The target is methionine aminopeptidase from Aurantimonas: MTDDEAAAEERNETLIAERGERAIYRFESKKPDGIWLTMYRGQDRIRMPDGRDIEAPAHPTFASEDQAREWLDARED

The starting binder is an antibody Fv: VH: QVQLVQSGAEVKKPGSSVKVSCKASGYTFTKYYISWVRQAPGQGLEWIGGIIVSVGYANYNAKFQGRVTITVDKSTTTAYMELSSLRSEDTAVYFCARKPMRGIPSAMDVWGQGTTVTVSS VL: DIQMTQSPSSLSASVGDRVTITCKASQSIGINLAWYQQKPGKAPKFLIYAASTRASGVPDRFSGSGSGTDFTLTISSLQPEDFATYFCQQLFRLPFTFGQGTKLEIK

The two are predicted to dock like this:
Amino acid sequence: MTDDEAAAEERNETLIAERGERAIYRFESKKPDGIWLTMYRGQDRIRMPDGRDIEAPAHPTFASEDQAREWLDARED
Amino acid sequence: QVQLVQSGAEVKKPGSSVKVSCKASGYTFTKYYISWVRQAPGQGLEWIGGIIVSVGYANYNAKFQGRVTITVDKSTTTAYMELSSLRSEDTAVYFCARKPMRGIPSAMDVWGQGTTVTVSS
Amino acid sequence: DIQMTQSPSSLSASVGDRVTITCKASQSIGINLAWYQQKPGKAPKFLIYAASTRASGVPDRFSGSGSGTDFTLTISSLQPEDFATYFCQQLFRLPFTFGQGTKLEIK
């Protein structure tokens, strides 16, 4: 484990919900003071020209499940 | 041990192109997104674009769309950024930096040393 | 595109001072904000991700806070080595835009 990876520990990632090409996960992240905090992550996908769907590089993080669900439900233009 | 090493300084004339390399070592190259960021003299940081290394899919800041091409060679663990139709305003230090595709930190956690590109007649 | 606005653009402070730098997003980015330190002639150094989580090896005098649109970086007791320019960056969605930077000078 690199020094950078040691500072960024996470665990218990769990799928919460999916809608279309979007999903939200709950996970725990260890803060420098050693306290584990619950956080949420959005995952979007990109359609490649060859038809494949790949994970997008923008995977936003949220402090609450409500914020993550709001993102999941947001209408795309 | 984790490092990104960039190619050397470039002096270019207006209208030409420059291609900067970014050699990655000490980590699993395909697990990361590689971003390119520039900084004009005395100015802030400007995100140019990046590439999903595992599949070679690039994203660009619309400001540079049409003038920039970002590529990767997985066999040499090297990313490239080519900027064409150079103008004096493109004089800057160009950085590569990695960002995890999954997990944390959600940040550009390791940066190359920078490549100075000077565009002058 | 999401605009990131930092304030102040520069400040002068003394060793031991508490300093606060702010970053405002043009729309909510949740906690998807990173902070970087850059010294002259060097690449930026990653300090904080997810608004408040310090990178490995970053002294605990550096702290970040905020969510939504308003974020702060605080240095609780300024040291001589903290003399640098600080940038925020949003990683909520592409393009991953930066604030314009805050230059911290020591009196």

HC and LC mark the binder's heavy and light chains, each numbered sequentially; residues with neither tag belong to the target. All structures and binding outcomes here are predictions from a modeled interface, not measurements.

The site centers on the target loop from Pro57 to Ala63. HC Tyr33, HC Ile52 and HC Met101 surround Pro57, while LC Phe92 lies against Pro60, Phe62 and the helix residue Trp71. CDR-H2 covers nonpolar strand residues nearby.

Step 1. What follows from HC Y57M in CDR-H2 and LC I31L in CDR-L1?

Prediction: Computed binding is about level, so the start remains the current lead. HC Met57 keeps the tyrosine's contacts with Ile46 and Met48 but loses Ile54. LC Leu31 still covers Thr61 through Ala63 and adds a backbone hydrogen bond to Thr61.

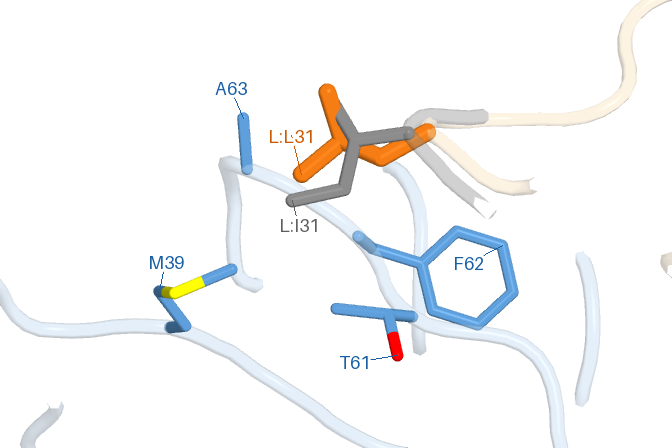
LC I31L near Thr61, Phe62 and Ala63, with the old side chain gray, the new one orange and target residues blue. The close-ups each come from a single predicted structure, whose polar contacts are dashed; the discussion ignores those that don't recur across predictions.

Step 2. How do HC I52V in CDR-H2 and HC D109E in CDR-H3 fare?

Prediction: Predicted affinity hardly moves, and neither is kept. The smaller valine still reaches Pro57, and neither acid holds a target contact. Elsewhere, HC Arg102 gains a salt bridge to Glu13 but approaches the positive Arg41, effects that may cancel.

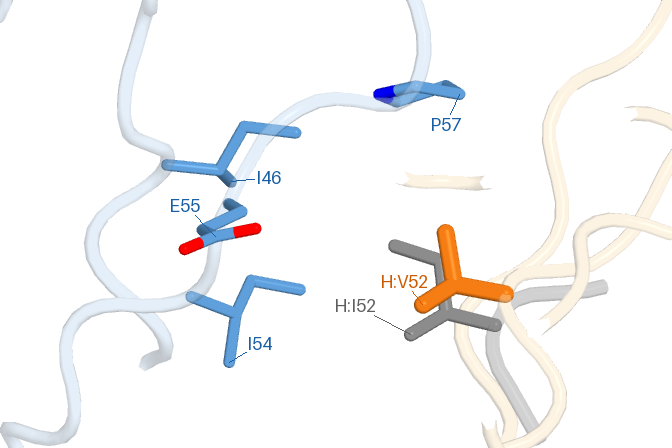
HC I52V with Ile54, Glu55 and Pro57.

Step 3. What about HC I52L with LC R54Q in CDR-L2?

Prediction: Predicted binding is much the same, leaving the current lead in place. Leucine trades Pro57 for Ile54, one nonpolar partner for another. At LC position 54, both arginine and glutamine only graze Pro32.

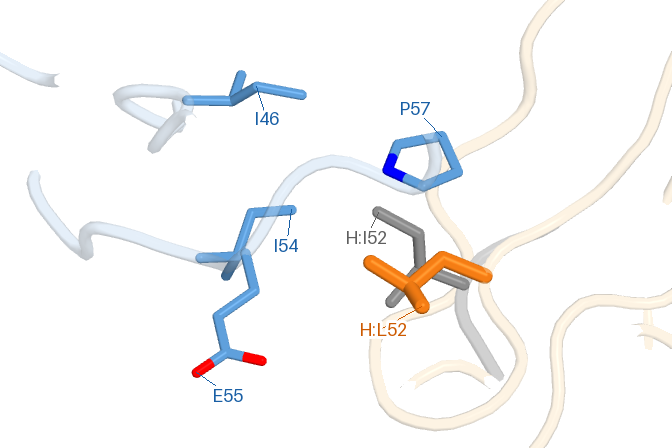
HC I52L with Ile46, Ile54 and Pro57.

Step 4. What happens with HC K99D in CDR-H3 and LC F96I in CDR-L3?

Prediction: Computed binding goes down, and both are dropped. The lysine hydrogen-bonds to the Pro57 backbone, and the phenylalanine rests on Ala58. Aspartate cannot donate that bond, a plausible cost, but this variant's placement is too uncertain to read new contacts from.

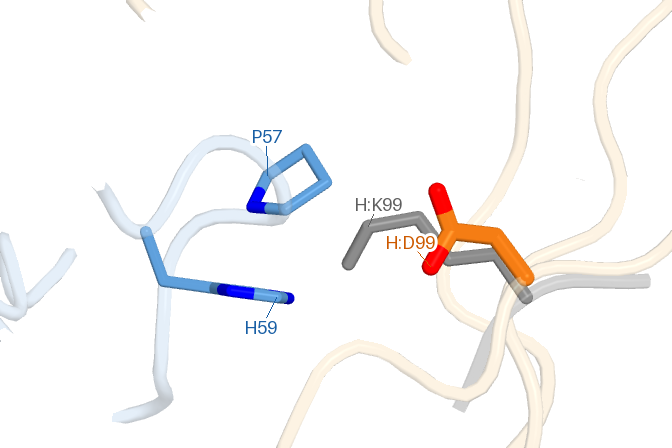
HC K99D with Pro57 and His59.

Step 5. How does the design respond to HC M101H in CDR-H3 and the framework replacement LC Y49N?

Prediction: There is little change in predicted affinity, so neither carries forward. Histidine leans on Glu55 instead of Pro57, while the backbone hydrogen bond to His59 survives. LC Asn49 gives up only faint contact with Ala8 and Ser29.

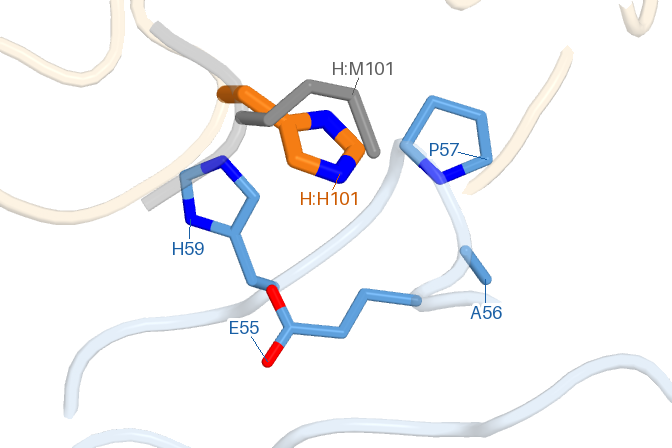
HC M101H with Glu55, Pro57 and His59.

Step 6. What do HC I104L and HC S106D, both in CDR-H3, do?

Prediction: Predicted binding is far stronger, making this the current lead. Where isoleucine lies against Ala8 and Glu10, leucine reaches the strand residue Phe27, and its backbone bonds to Ala8 as well as Glu10. HC Asp106 settles against His59, which serine only brushes, and HC Arg102 gains the Glu13 salt bridge. Leucine plausibly suits the aromatic ring and aspartate the histidine, but their contributions cannot be separated.

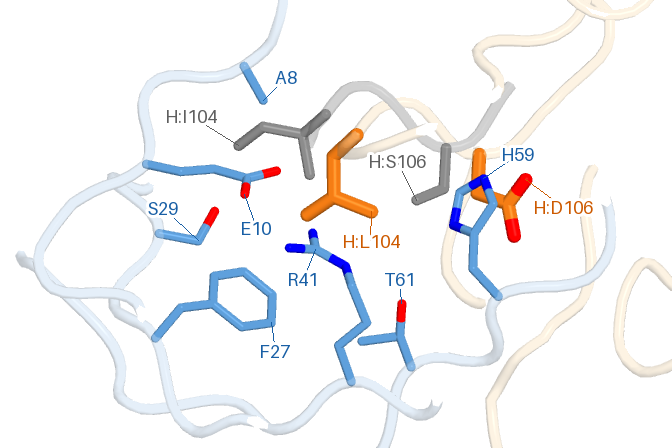
HC I104L and HC S106D with Ala8, Glu10, Phe27 and His59.

Step 7. What if those positions take HC L104P and HC D106N?

Prediction: Predicted affinity is lower, and the current lead stands. Proline, which lacks a backbone NH, touches Ala6 and Glu10 but loses the backbone hydrogen bonds and Phe27. Neighboring HC Pro105 leaves Ala7. Asparagine still meets His59, though without a charge.

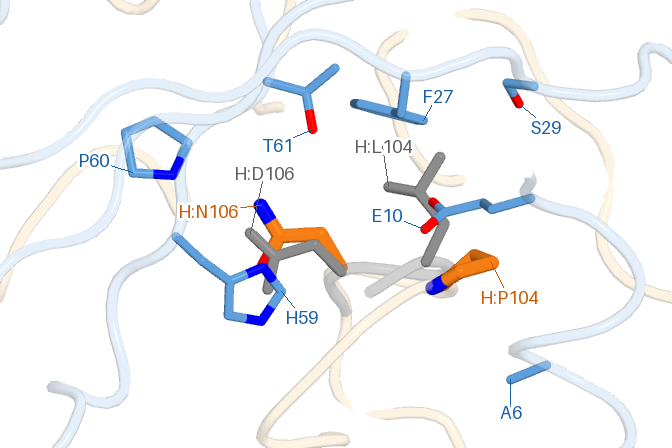
HC L104P and HC D106N with Ala6, Glu10, Phe27 and His59.

Step 8. What comes of HC K31R and HC Y32E in CDR-H1?

Prediction: Computed binding holds roughly steady, and the pair is set aside. Only the lysine's glancing contact with Asp3 disappears; neither tyrosine nor glutamate engages the target consistently.

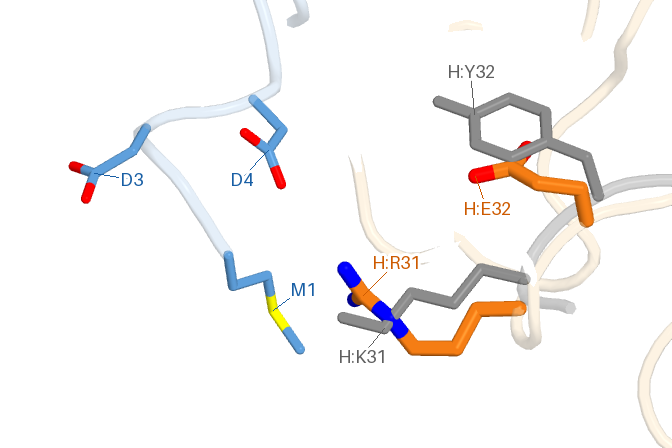
HC K31R and HC Y32E with Met1, Asp3 and Asp4.

Step 9. How about HC D106P with LC R93K in CDR-L3?

Prediction: The pair gives weaker predicted binding and is not kept. Proline loses His59 and only skims Thr61, while HC Leu104 loses Phe27 and its bond to Ala8, suggesting a shifted loop. LC Lys93 replaces a faint Ala58 contact with a salt bridge to Glu76, apparently too little to compensate.

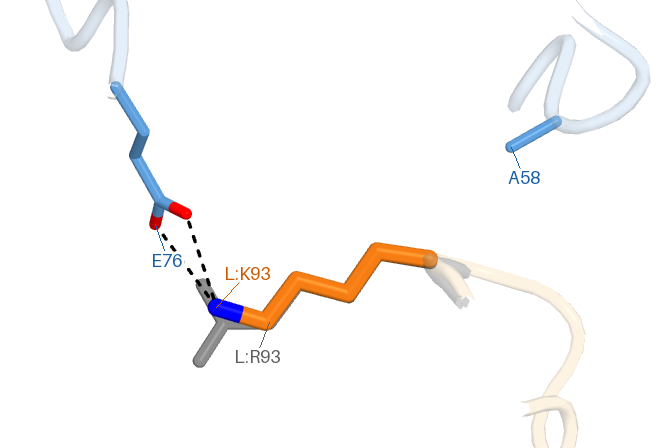
LC R93K with Ala58 and Glu76.

Step 10. Where do HC L104Y and LC F96L take the design?

Prediction: Computed binding goes down sharply, so both are discarded. Tyrosine loses leucine's backbone bonds and Phe27 contact, merely grazing Glu10, Ser29 and Lys31; its ring may be too bulky here. LC Leu96 loses Ala58, so either replacement could contribute.

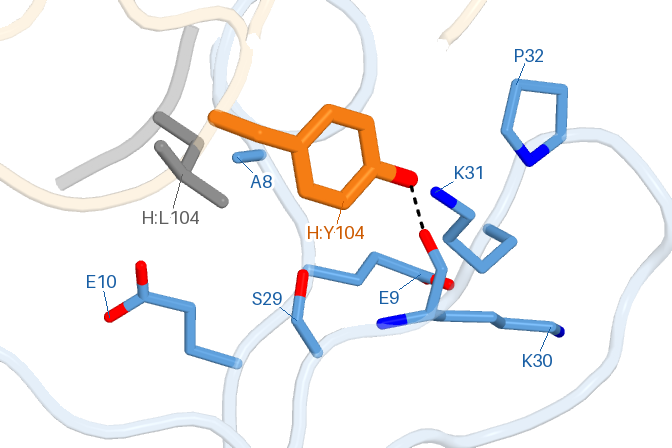
HC L104Y with Ala8, Glu10, Ser29 and Lys31.

Step 11. What is the effect of HC Y32K with HC G103V in CDR-H3?

Prediction: Predicted affinity is higher, and both join the current lead. Valine rests on Glu10, which glycine scarcely reaches, and lysine makes a new, light contact with Asp4. Elsewhere, HC Arg98 moves against Asp4 and HC Arg102 hydrogen-bonds to Tyr25, so the benefit may be partly indirect.

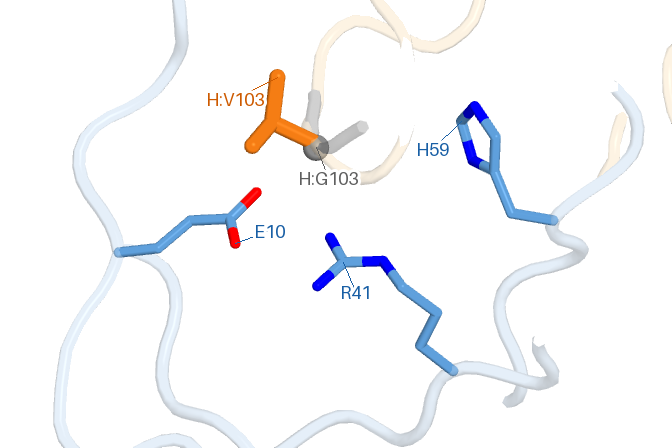
HC G103V with Glu10, Arg41 and His59.

Step 12. How do HC D106R and LC F96Y compare with the current lead?

Prediction: Predicted binding is far weaker, and neither stays. Arginine keeps the His59 contact and adds hydrogen bonds to its backbone and to Thr61, but puts a positive charge beside Arg41. Tyrosine swaps packing against Pro57 and Ala58 for a bond to the Pro57 backbone. HC Arg98 also loses Asp4, and HC Lys99 its bond to His59. Repulsion and these losses probably outweigh the new bonds.

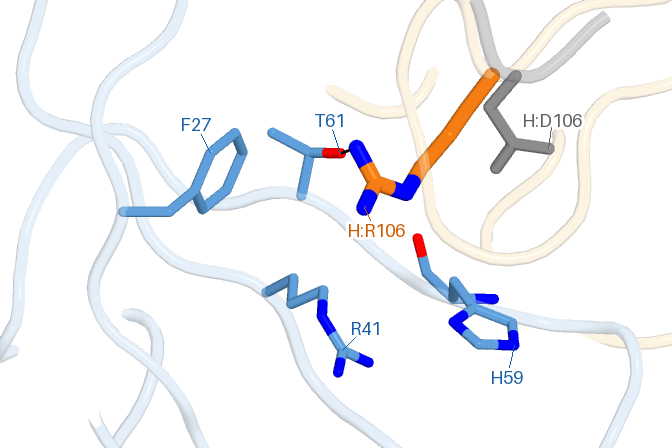
HC D106R with Arg41, His59 and Thr61.

Step 13. What results from HC V103K with LC G30A in CDR-L1?

Prediction: Computed binding goes up, and this becomes the current lead. Alanine's methyl group meets Phe62, where glycine has no stable contact. Lysine loosens valine's hold on Glu10 and only brushes Arg41 and His59. The new nonpolar contact may help, but neither replacement is tested alone.

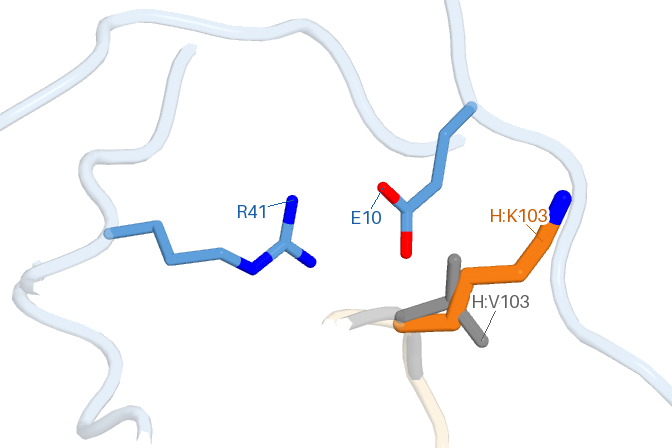
HC V103K with Glu10 and Arg41.

Step 14. What do HC L104R and HC D106S bring?

Prediction: Lower predicted affinity leaves the current lead unchanged. Arginine forms salt bridges with Glu9 and Glu10 and a hydrogen bond to Ser29, but gives up Phe27 and leucine's backbone bonds. Serine loses His59. The added charge pairs seem a poor substitute for that fit.

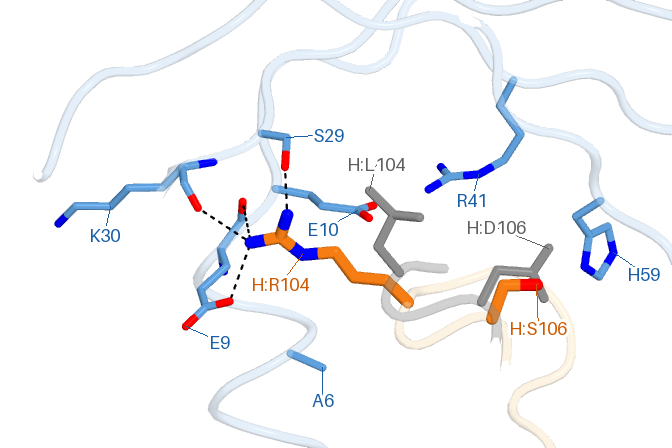
HC L104R and HC D106S with Glu9, Glu10, Ser29 and His59.

Step 15. What happens when LC T53W in CDR-L2 accompanies LC R93K?

Prediction: Computed binding is essentially unchanged, and neither is adopted. Tryptophan exchanges threonine's Lys31 hydrogen bond and Pro32 contact for packing against Leu37 and Met39, perhaps an even trade. LC Lys93, like arginine, only grazes Ala58.

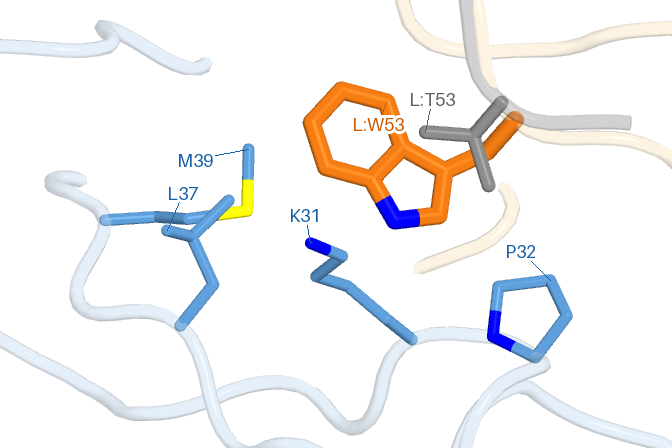
LC T53W with Lys31, Pro32, Leu37 and Met39.

The best design overall comes from step 13, with far stronger predicted binding than the start. It carries HC Y32K, HC G103K, HC I104L, HC S106D and LC G30A: VH: QVQLVQSGAEVKKPGSSVKVSCKASGYTFTKKYISWVRQAPGQGLEWIGGIIVSVGYANYNAKFQGRVTITVDKSTTTAYMELSSLRSEDTAVYFCARKPMRKLPDAMDVWGQGTTVTVSS VL: DIQMTQSPSSLSASVGDRVTITCKASQSIAINLAWYQQKPGKAPKFLIYAASTRASGVPDRFSGSGSGTDFTLTISSLQPEDFATYFCQQLFRLPFTFGQGTKLEIK

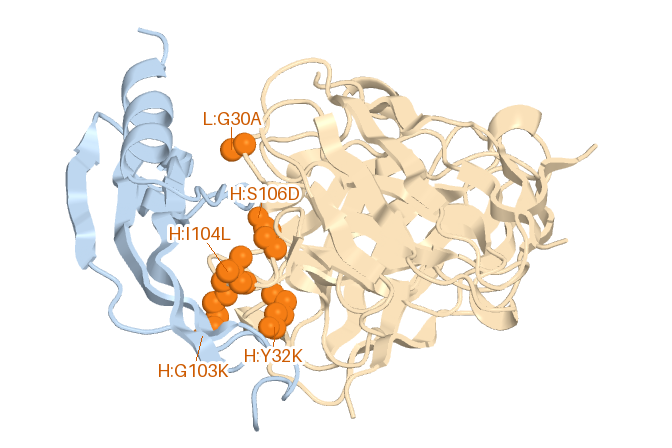
The final complex, with the target pale blue, the binder pale orange and side chains that differ from the start as orange spheres.

Against this target, the predictions favor a CDR-H3 that pairs a medium nonpolar side chain with a short acidic one: HC Leu104 on Phe27, its backbone bonded to Ala8 and Glu10, and HC Asp106 against His59. Basic residues support them, with HC Arg98 at Asp4, HC Lys99 at Pro57 and His59, and HC Arg102 at Glu13 and Glu55. Nonpolar and aromatic groups cover much of the rest: HC Ile52 on Pro57, HC Tyr57 on the strands, LC Phe96 on Ala58, and LC Ala30 and LC Phe92 on Phe62.

HC positions 52, 57 and 101 and LC position 53 appear to tolerate some change. Although every replacement comes paired with another, the predictions argue against proline, tyrosine or arginine at HC position 104, against losing HC Asp106, especially to a positive charge beside Arg41, and against giving up HC Lys99 or LC Phe96.